# Side-chain edits in a minibinder against a universal stress protein

The site on this universal stress protein from Paracoccaceae posed a mixed chemical problem. Prolines, valines and tyrosines, spread over loop and helix, lay beside charged side chains, so a binder had to cover nonpolar surface next to groups that are costly to take out of water.

Target sequence: MYRNILVPVDLTHEEVANRILTLAKRLSASGARVTVIHVLPDIPSYVDTYVPHDVREARAKEQREILERMVAAAGLKADVRIAYGPPHNRILDVLDEVAPDLVIIGSHRPGLSDYFLGSTAARVVRHAQCSVLVDR

Starting binder, 77 residues: MSKEEAIARLKALLRELKKLEKKIDNEELRSDVEFYEDFISFLERTDLEISEEFFEGLKRVMERIAREYRRRIEEQQ

Backbone model:
């Protein structure tokens, strides 16, 4: 069983997110540390000047609340994080900070790309010094 | 203008950007389309009171972007 699990989720694919959270519960040892992260795309610089601070914060808050509910429904106690930016960079930042013994990540891009590991997952697999479970 | 009408206008602009995305291989445009799709969905769902000025500002930015990429595509032809 794993003691320190990082779970990058994509809330635009809730079914996959729920599945990998369930896997995290099943694979976690008693008292395991679980970190769950969802990365929102950056607001483009030329749009940023028009986006009020409270809209930006409300968007992150909504996503955090959704993810917290999903984590609780999976029976997990987890450190839930929402970040803005390129997904691979933010996930790797947390991976380096947390130093997990397992990363559970979805391989989205069904259809023609079912044989390809998504660019985010591929970067995580290449960088990680720990086991990576890629949910297909 | 109602929130429903404002969202509908933004969605129409998003559809235009998606059409332009198919005509030009541009990472910035793909990133913009991904952002706007997610962001407009959030605006539609949220109970946050969002000003008409914000909706107009966002609309003007999206219109400017559509004009810029349409111009770039025309220059390729």
């Amino acid at each position: 069983m794993y003691r320190n699990i990082l779970v990058p989720v994509d809330l635009t694919h809730e079914e996959v997110a729920n599945r990998i959270l369930t896997l995290a519960k099943r694979l976690s040892a008693s008292g395991a540390r679980v970190t769950v992260i969802h990365v929102l795309p950056d607001i483009p610089s030329y749009v940023d000047t028009y986006v009020p601070h409270d809209v930006r914060e409300a968007r992150a808050k909504e996503q955090r609340e959704i993810l917290e509910r999903m984590v609780a429904a999976a029976g997990l106690k987890a450190d839930v994080r929402i970040a803005y930016g390129p997904p691979h960079n933010r996930i790797l930042d947390v991976l380096d900070e947390v130093a997990p013994d397992l990363v559970i990540i979805g391989s989205h891009r069904p259809g023609l790309s079912d044989y390809f590991l998504g660019s985010t997952a591929a970067r995580v697999v290449r960088h990680a010094q720990c086991s990576v479970l890629v949910d297909r | 203008m109602s929130k429903e009408e404002a969202i509908a206008r933004l969605k129409a602009l998003l559809r235009e950007l998606k059409k332009l995305e198919k005509k030009i291989d541009n990472e910035e445009l793909r990133s913009d389309v991904e952002f706007y799709e997610d962001f407009i969905s959030f605006l539609e769902r949220t109970d946050l009171e969002i000003s008409e000025e914000f909706f107009e500002g966002l609309k003007r930015v999206m219109e400017r972007i559509a004009r810029e990429y349409r111009r770039r595509i025309e220059e390729q032809q």

The binder faced the site with its second and third helices and the loop between them. Each variant was made by editing the best design so far. All structures and binding changes came from computation, and none was measured.

## Around target Tyr46

Editing valine 61 to isoleucine, in the binder's third helix, was predicted to favor binding. Valine had rested against target Tyr46 and Tyr50, and isoleucine, one carbon larger, also reached Val47, probably filling this nonpolar patch more fully. Elsewhere, binder Tyr36 gained a hydrogen bond to target Tyr46, and binder Asp38 met target Pro41. The edit was carried forward.

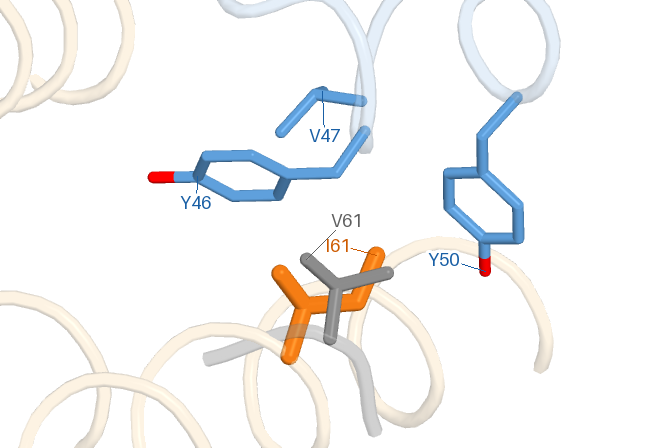
Valine 61 to isoleucine, with the old side chain gray, the new one orange, and target Tyr46, Val47 and Tyr50 blue. Here and below, any dashes link polar atoms that lie close in one sampled model; the discussion ignores those that don't recur across predictions.

Against the best design so far, the aspartate 32 to serine variant lost on predicted affinity. In the second helix, aspartate had lain against target Pro44 and Tyr46 and hydrogen-bonded to the latter. Serine kept only the hydrogen bond, suggesting that the packing or the charge also mattered. Aspartate was retained.

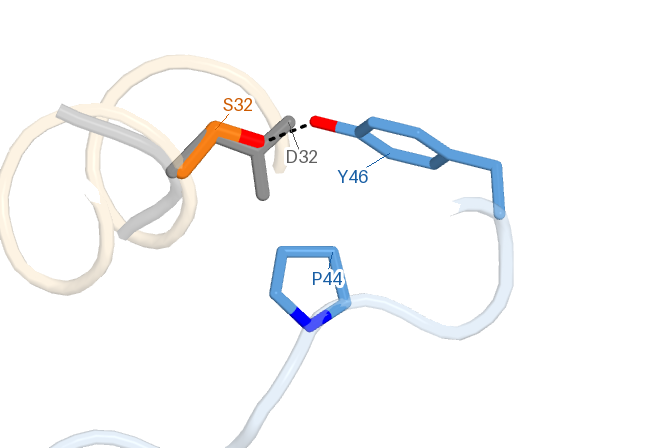
Aspartate 32 to serine, with target Pro44 and Tyr46.

With isoleucine 65 changed to alanine, binding was expected to be comparable. This third-helix position lost its contact with target Tyr46, which was apparently dispensable, perhaps because other binder residues still covered the ring. The edit was not adopted.

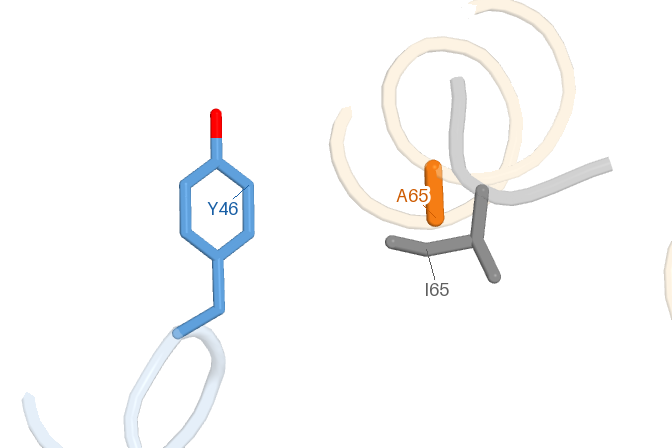
Isoleucine 65 to alanine, with target Tyr46.

## The target's prolines and Tyr50

Introduced together, phenylalanine 35 to leucine, phenylalanine 42 to tyrosine, phenylalanine 54 to threonine and isoleucine 65 to leucine were a large setback for predicted binding. From the second helix, Phe35 had covered target Ile43, Pro44, Val47 and Arg59, and Phe42 had met target Ala58, Arg59 and Glu62. From the third, Phe54 had covered target Tyr50, Val51 and Pro52, and Ile65 had touched target Tyr46. The variant could not be placed reliably on the target and was discarded. Losing two aromatic rings was a plausible cause, although no edit was isolated.

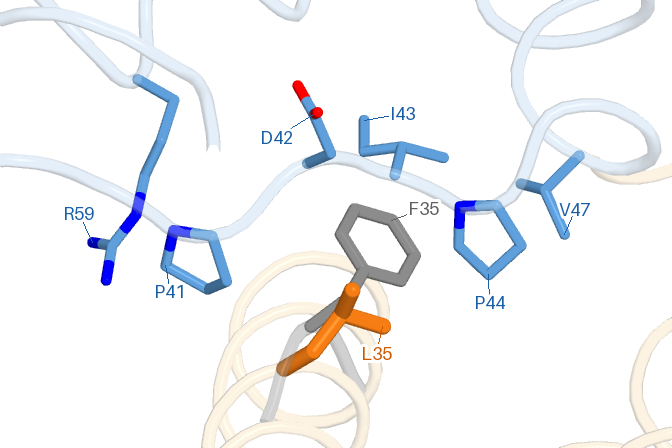
Phenylalanine 35 to leucine, with target Pro41, Asp42, Ile43, Pro44, Val47 and Arg59.

Glutamate 34 to alanine, in the second helix, had a neutral influence on modelled binding. Glutamate had only grazed target Pro41, whereas alanine settled against it. So small a nonpolar contact seemed to add little, and the best design so far was unchanged.

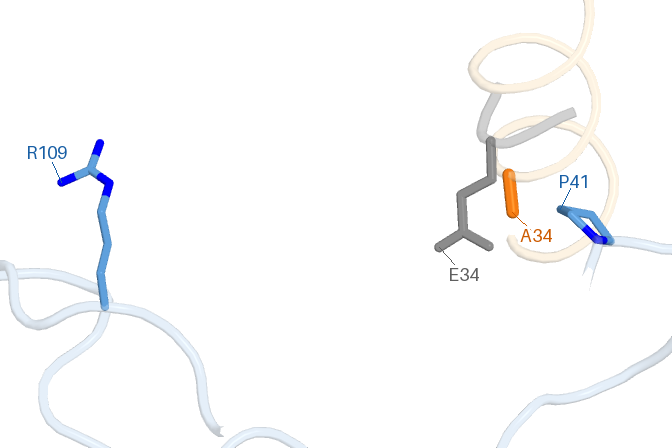
Glutamate 34 to alanine, with target Pro41 and Arg109.

The glycine 57 to aspartate variant won on computed affinity against the best design so far. Glycine had made no lasting contact from the third helix, while aspartate lay against target Tyr50. The gain may have come from this added surface, or from steadying the helix by replacing a flexible glycine. The edit was kept.

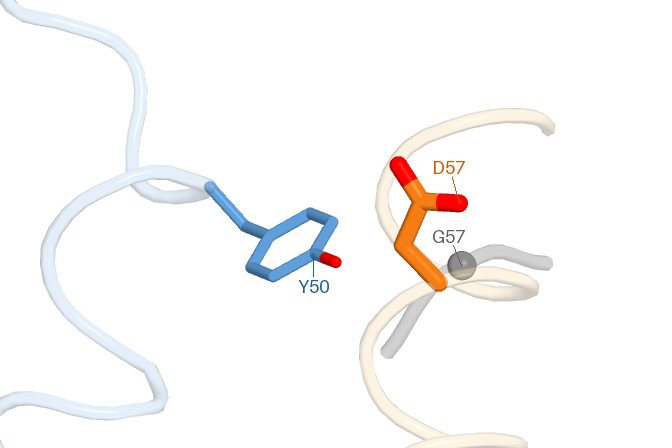
Glycine 57 to aspartate, with target Tyr50.

## Target Arg59 and the valine patch

When isoleucine 24 to leucine, glutamate 34 to alanine, aspartate 38 to glutamate and isoleucine 65 to alanine were combined, binding was expected to be better. In the second helix, Asp38 had touched target Pro41 and formed a salt bridge with target Arg59. The longer glutamate kept both interactions and added packing against target Leu40 and Arg59. Binder Ala34 again met target Pro41, binder Ala65 only brushed target Tyr46, and loop position 24 had no stable contact before or after. Because each alanine edit had been neutral alone, the reach of Glu38 was a reasonable explanation, but it was not tested separately. All four edits were carried forward.

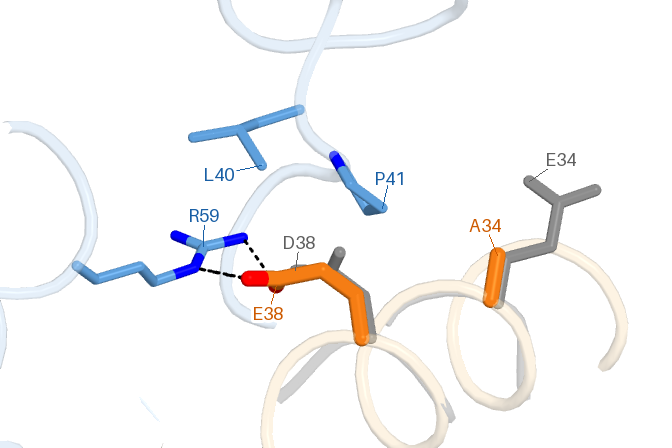
Aspartate 38 to glutamate and glutamate 34 to alanine, with target Leu40, Pro41 and Arg59.

In this binder, tyrosine 36 to phenylalanine, leucine 48 to glutamate, phenylalanine 54 to tyrosine and leucine 58 to threonine together dealt predicted binding a severe setback. Binder Tyr36 had engaged target Tyr46 and Val47, and Leu48, in the binder's loop, had rested on target Asp54 and Val55. In the third helix, Phe54 had covered target Tyr50, Val51 and Pro52, while Leu58 had skimmed target Val47. No dependable arrangement of the complex emerged, and the variant was dropped. A carboxylate near target Asp54, or added polarity against the valines, could have been responsible.

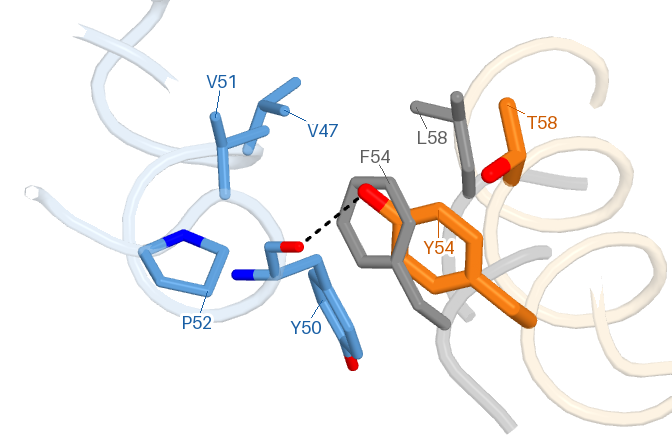
Phenylalanine 54 to tyrosine and leucine 58 to threonine, with target Val47, Tyr50, Val51 and Pro52.

Phenylalanine 39 to glutamate, in the second helix, strongly disfavored binding in the prediction. The ring had lain across target Val51, Val55 and Arg59, and without it the binder's position became uncertain. Although glutamate can pair with arginine, this spot probably needed a broad nonpolar face over the two valines. Phenylalanine was retained.

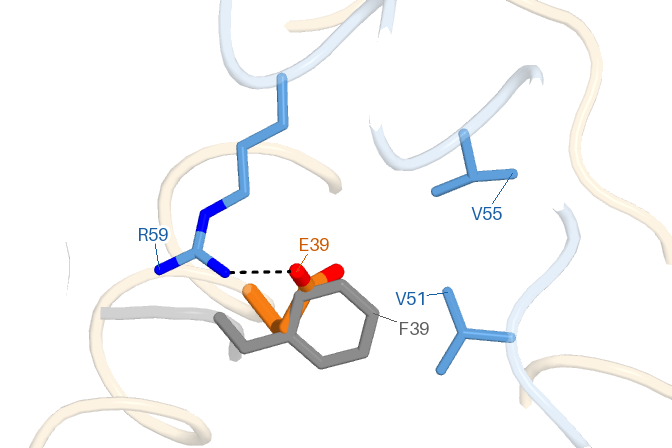
Phenylalanine 39 to glutamate, with target Val51, Val55 and Arg59.

The variant carrying only tyrosine 36 to phenylalanine tied with the best design so far on predicted affinity. Removing the hydroxyl from this second-helix residue eliminated its hydrogen bond to target Tyr46, but the ring stayed on target Val47. The bond thus appeared expendable, and this edit alone did not account for the loss in the earlier variant that contained it. Tyrosine stayed.

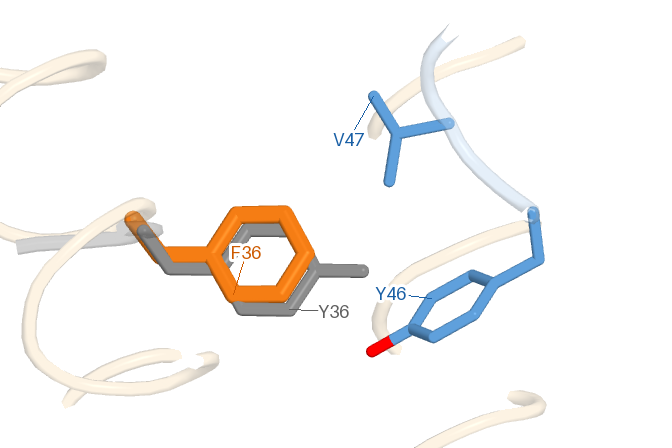
Tyrosine 36 to phenylalanine, with target Tyr46 and Val47.

## The binder's loop and its flanking helices

With glutamate 49 changed to lysine, binding was predicted to be similar. Neither side chain held a contact with the target from this loop position, which may explain why reversing the charge mattered so little. The edit was not kept.

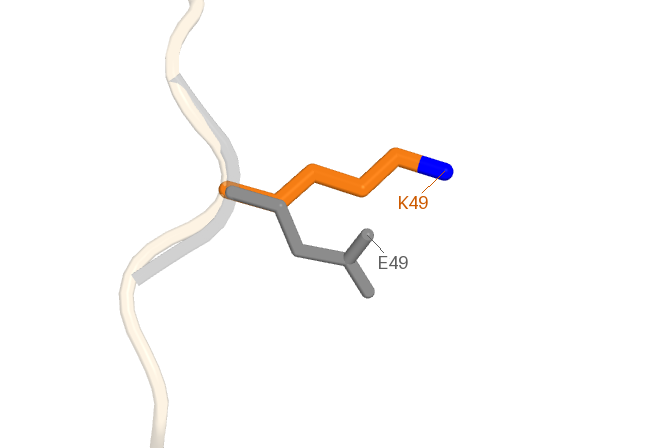
Glutamate 49 to lysine, with no target residue near enough to draw.

Made together, phenylalanine 35 to lysine, tyrosine 36 to glutamate, leucine 48 to arginine and isoleucine 61 to serine set modelled binding far back. Binder Lys35 touched target Pro41 and Pro44 but gave up Ile43, Val47 and Arg59. Binder Glu36 lay against target Pro44 and Tyr46, without the former hydrogen bond or Val47 contact. Binder Arg48 formed a salt bridge with target Asp54 and traded Val55 for Ala58. Binder Ser61 hydrogen-bonded to target Asp48 instead of covering Tyr46, Val47 and Tyr50.

Other contacts shifted too: the hydrogen bond from binder Asp32 moved from target Tyr46 to Ser45, and binder Ala34 and Glu38 lost target Pro41 and Leu40, respectively. The new polar interactions apparently could not replace the lost nonpolar packing, and the variant was discarded.

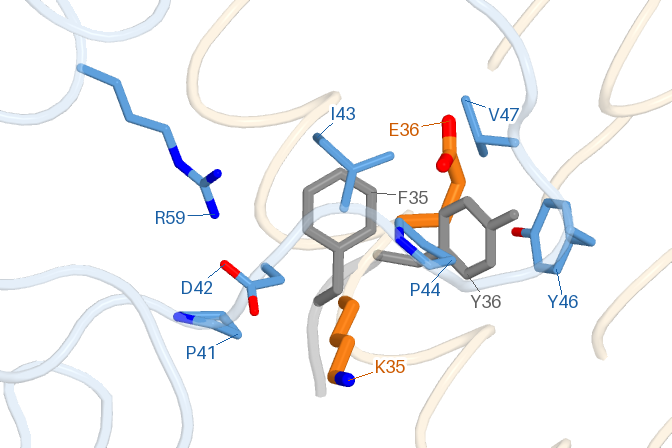
Phenylalanine 35 to lysine and tyrosine 36 to glutamate, with target Pro41, Ile43, Pro44, Tyr46, Val47 and Arg59.

Glutamate 63 to arginine, in the third helix, was neutral for computed binding. Neither residue engaged the target steadily. Binder Ile61 lost its contact with target Val47 without evident cost, a caution against crediting that contact alone for the earlier gain from isoleucine. Glutamate was retained.

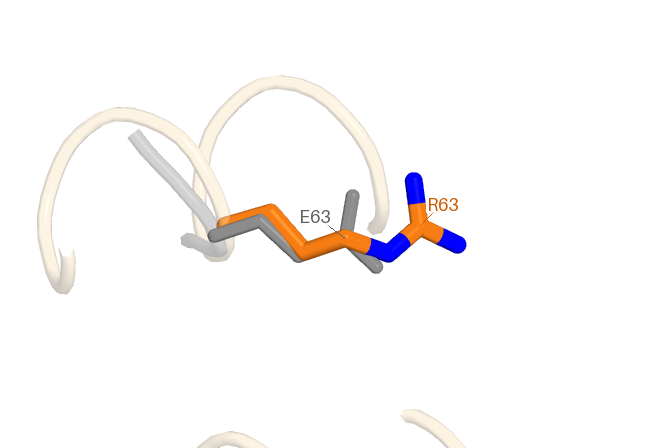
Glutamate 63 to arginine, with no target residue within drawing range.

The variant combining aspartate 32 to proline, phenylalanine 35 to histidine, glutamate 38 to methionine and alanine 65 to glycine lost heavily on predicted affinity. It gave no trustworthy bound structure and was dropped. The edits removed the carboxylates that had bonded to target Tyr46 and Arg59, and replaced the ring over target Ile43, Pro44 and Val47 with a more polar one. Binder Ala65 had scarcely reached the target, but glycine there, like proline at position 32, may have destabilized a helix. These effects could not be separated.

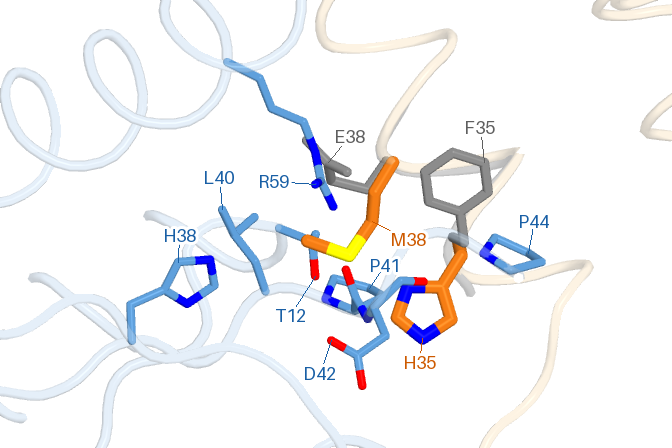
Phenylalanine 35 to histidine and glutamate 38 to methionine, laid onto the earlier design's pose, with target Leu40, Pro41, Asp42, Pro44 and Arg59.

## The binder's ends and its first and third helices

With serine 2 changed to threonine, comparable binding was expected. Neither of these small hydroxyl-bearing residues made a stable target contact from the binder's amino-terminal loop, and serine was kept.

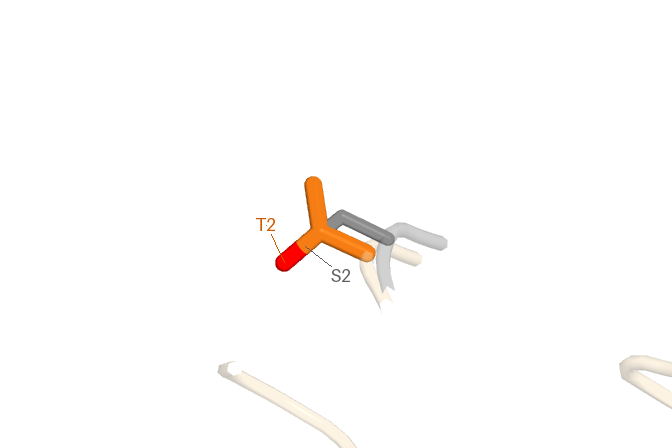
Serine 2 to threonine, with no target residue close enough to show.

Introduced near the end of the third helix, glutamine 76 to alanine was a neutral change for predicted binding. Shortening the side chain neither removed nor created a lasting target contact. The edit was not adopted.

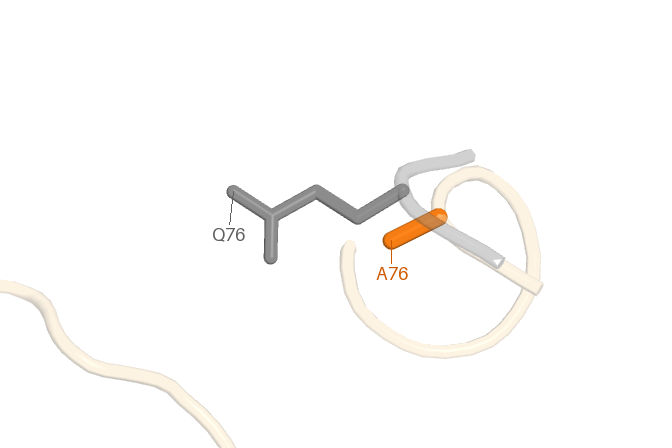
Glutamine 76 to alanine, with no target residue near enough to draw.

Alanine 66 to valine, also in the third helix, had little influence on modelled binding. The bulkier residue, like alanine, found no steady partner on the target, and alanine remained.

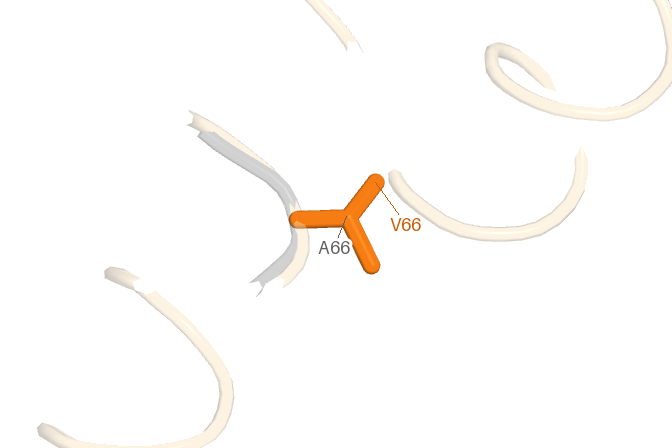
Alanine 66 to valine, with no target residue within drawing range.

The leucine 14 to alanine variant tied on computed affinity with the best design so far. This first-helix position had no persistent target contact in either form. Binder Glu38 lost its packing against target Pro41, seemingly at little cost. Leucine was retained.

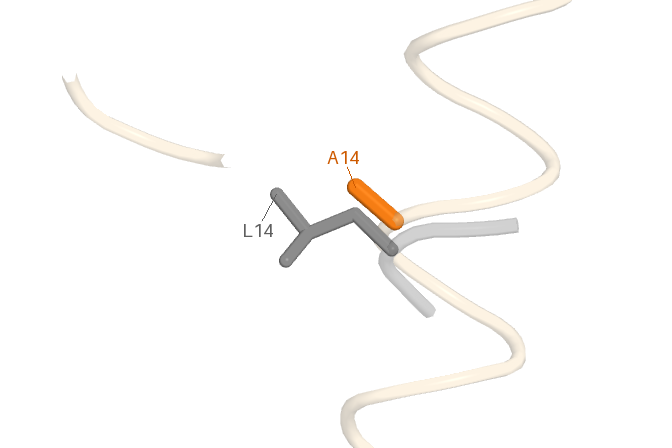
Leucine 14 to alanine, with no target residue close enough to show.

## The whole interface

The best design overall carried isoleucine 24 to leucine, glutamate 34 to alanine, aspartate 38 to glutamate, glycine 57 to aspartate, valine 61 to isoleucine and isoleucine 65 to alanine. It was predicted to bind far better than the starting binder, with a confidently modelled interface.

Final sequence: MSKEEAIARLKALLRELKKLEKKLDNEELRSDVAFYEEFISFLERTDLEISEEFFEDLKRIMERAAREYRRRIEEQQ

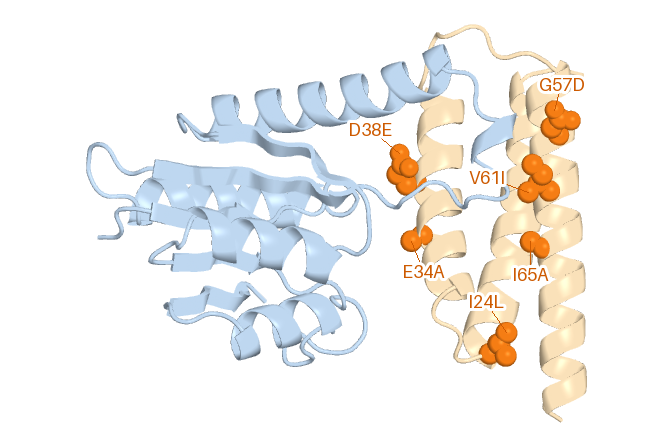
The final complex, with the target pale blue, the binder pale orange and side chains that differ from the start as orange spheres.

The predictions favored a broad nonpolar binder face: Phe35 over target Ile43, Pro44 and Val47, Phe39 over target Val51 and Val55, Phe42 over target Ala58, Leu48 on target Val55, and Phe54 and Ile61 around target Tyr50. Single edits supported Phe39 and Ile61, while the others were changed only in groups. Either tyrosine or phenylalanine served at binder position 36.

Around that face, the predictions favored acidic binder residues that also packed against the target: Asp32 at target Pro44 and Tyr46, Asp57 at target Tyr50 and, less certainly, Glu38 at target Arg59. Binder Arg45 paired with target Glu62 but was never varied. Alanine sufficed at binder positions 34 and 65, and single edits at positions that remained out of contact offered no gain. Above all, the predictions favored keeping charged or small polar residues out of the nonpolar face, even where they could form a new salt bridge or hydrogen bond.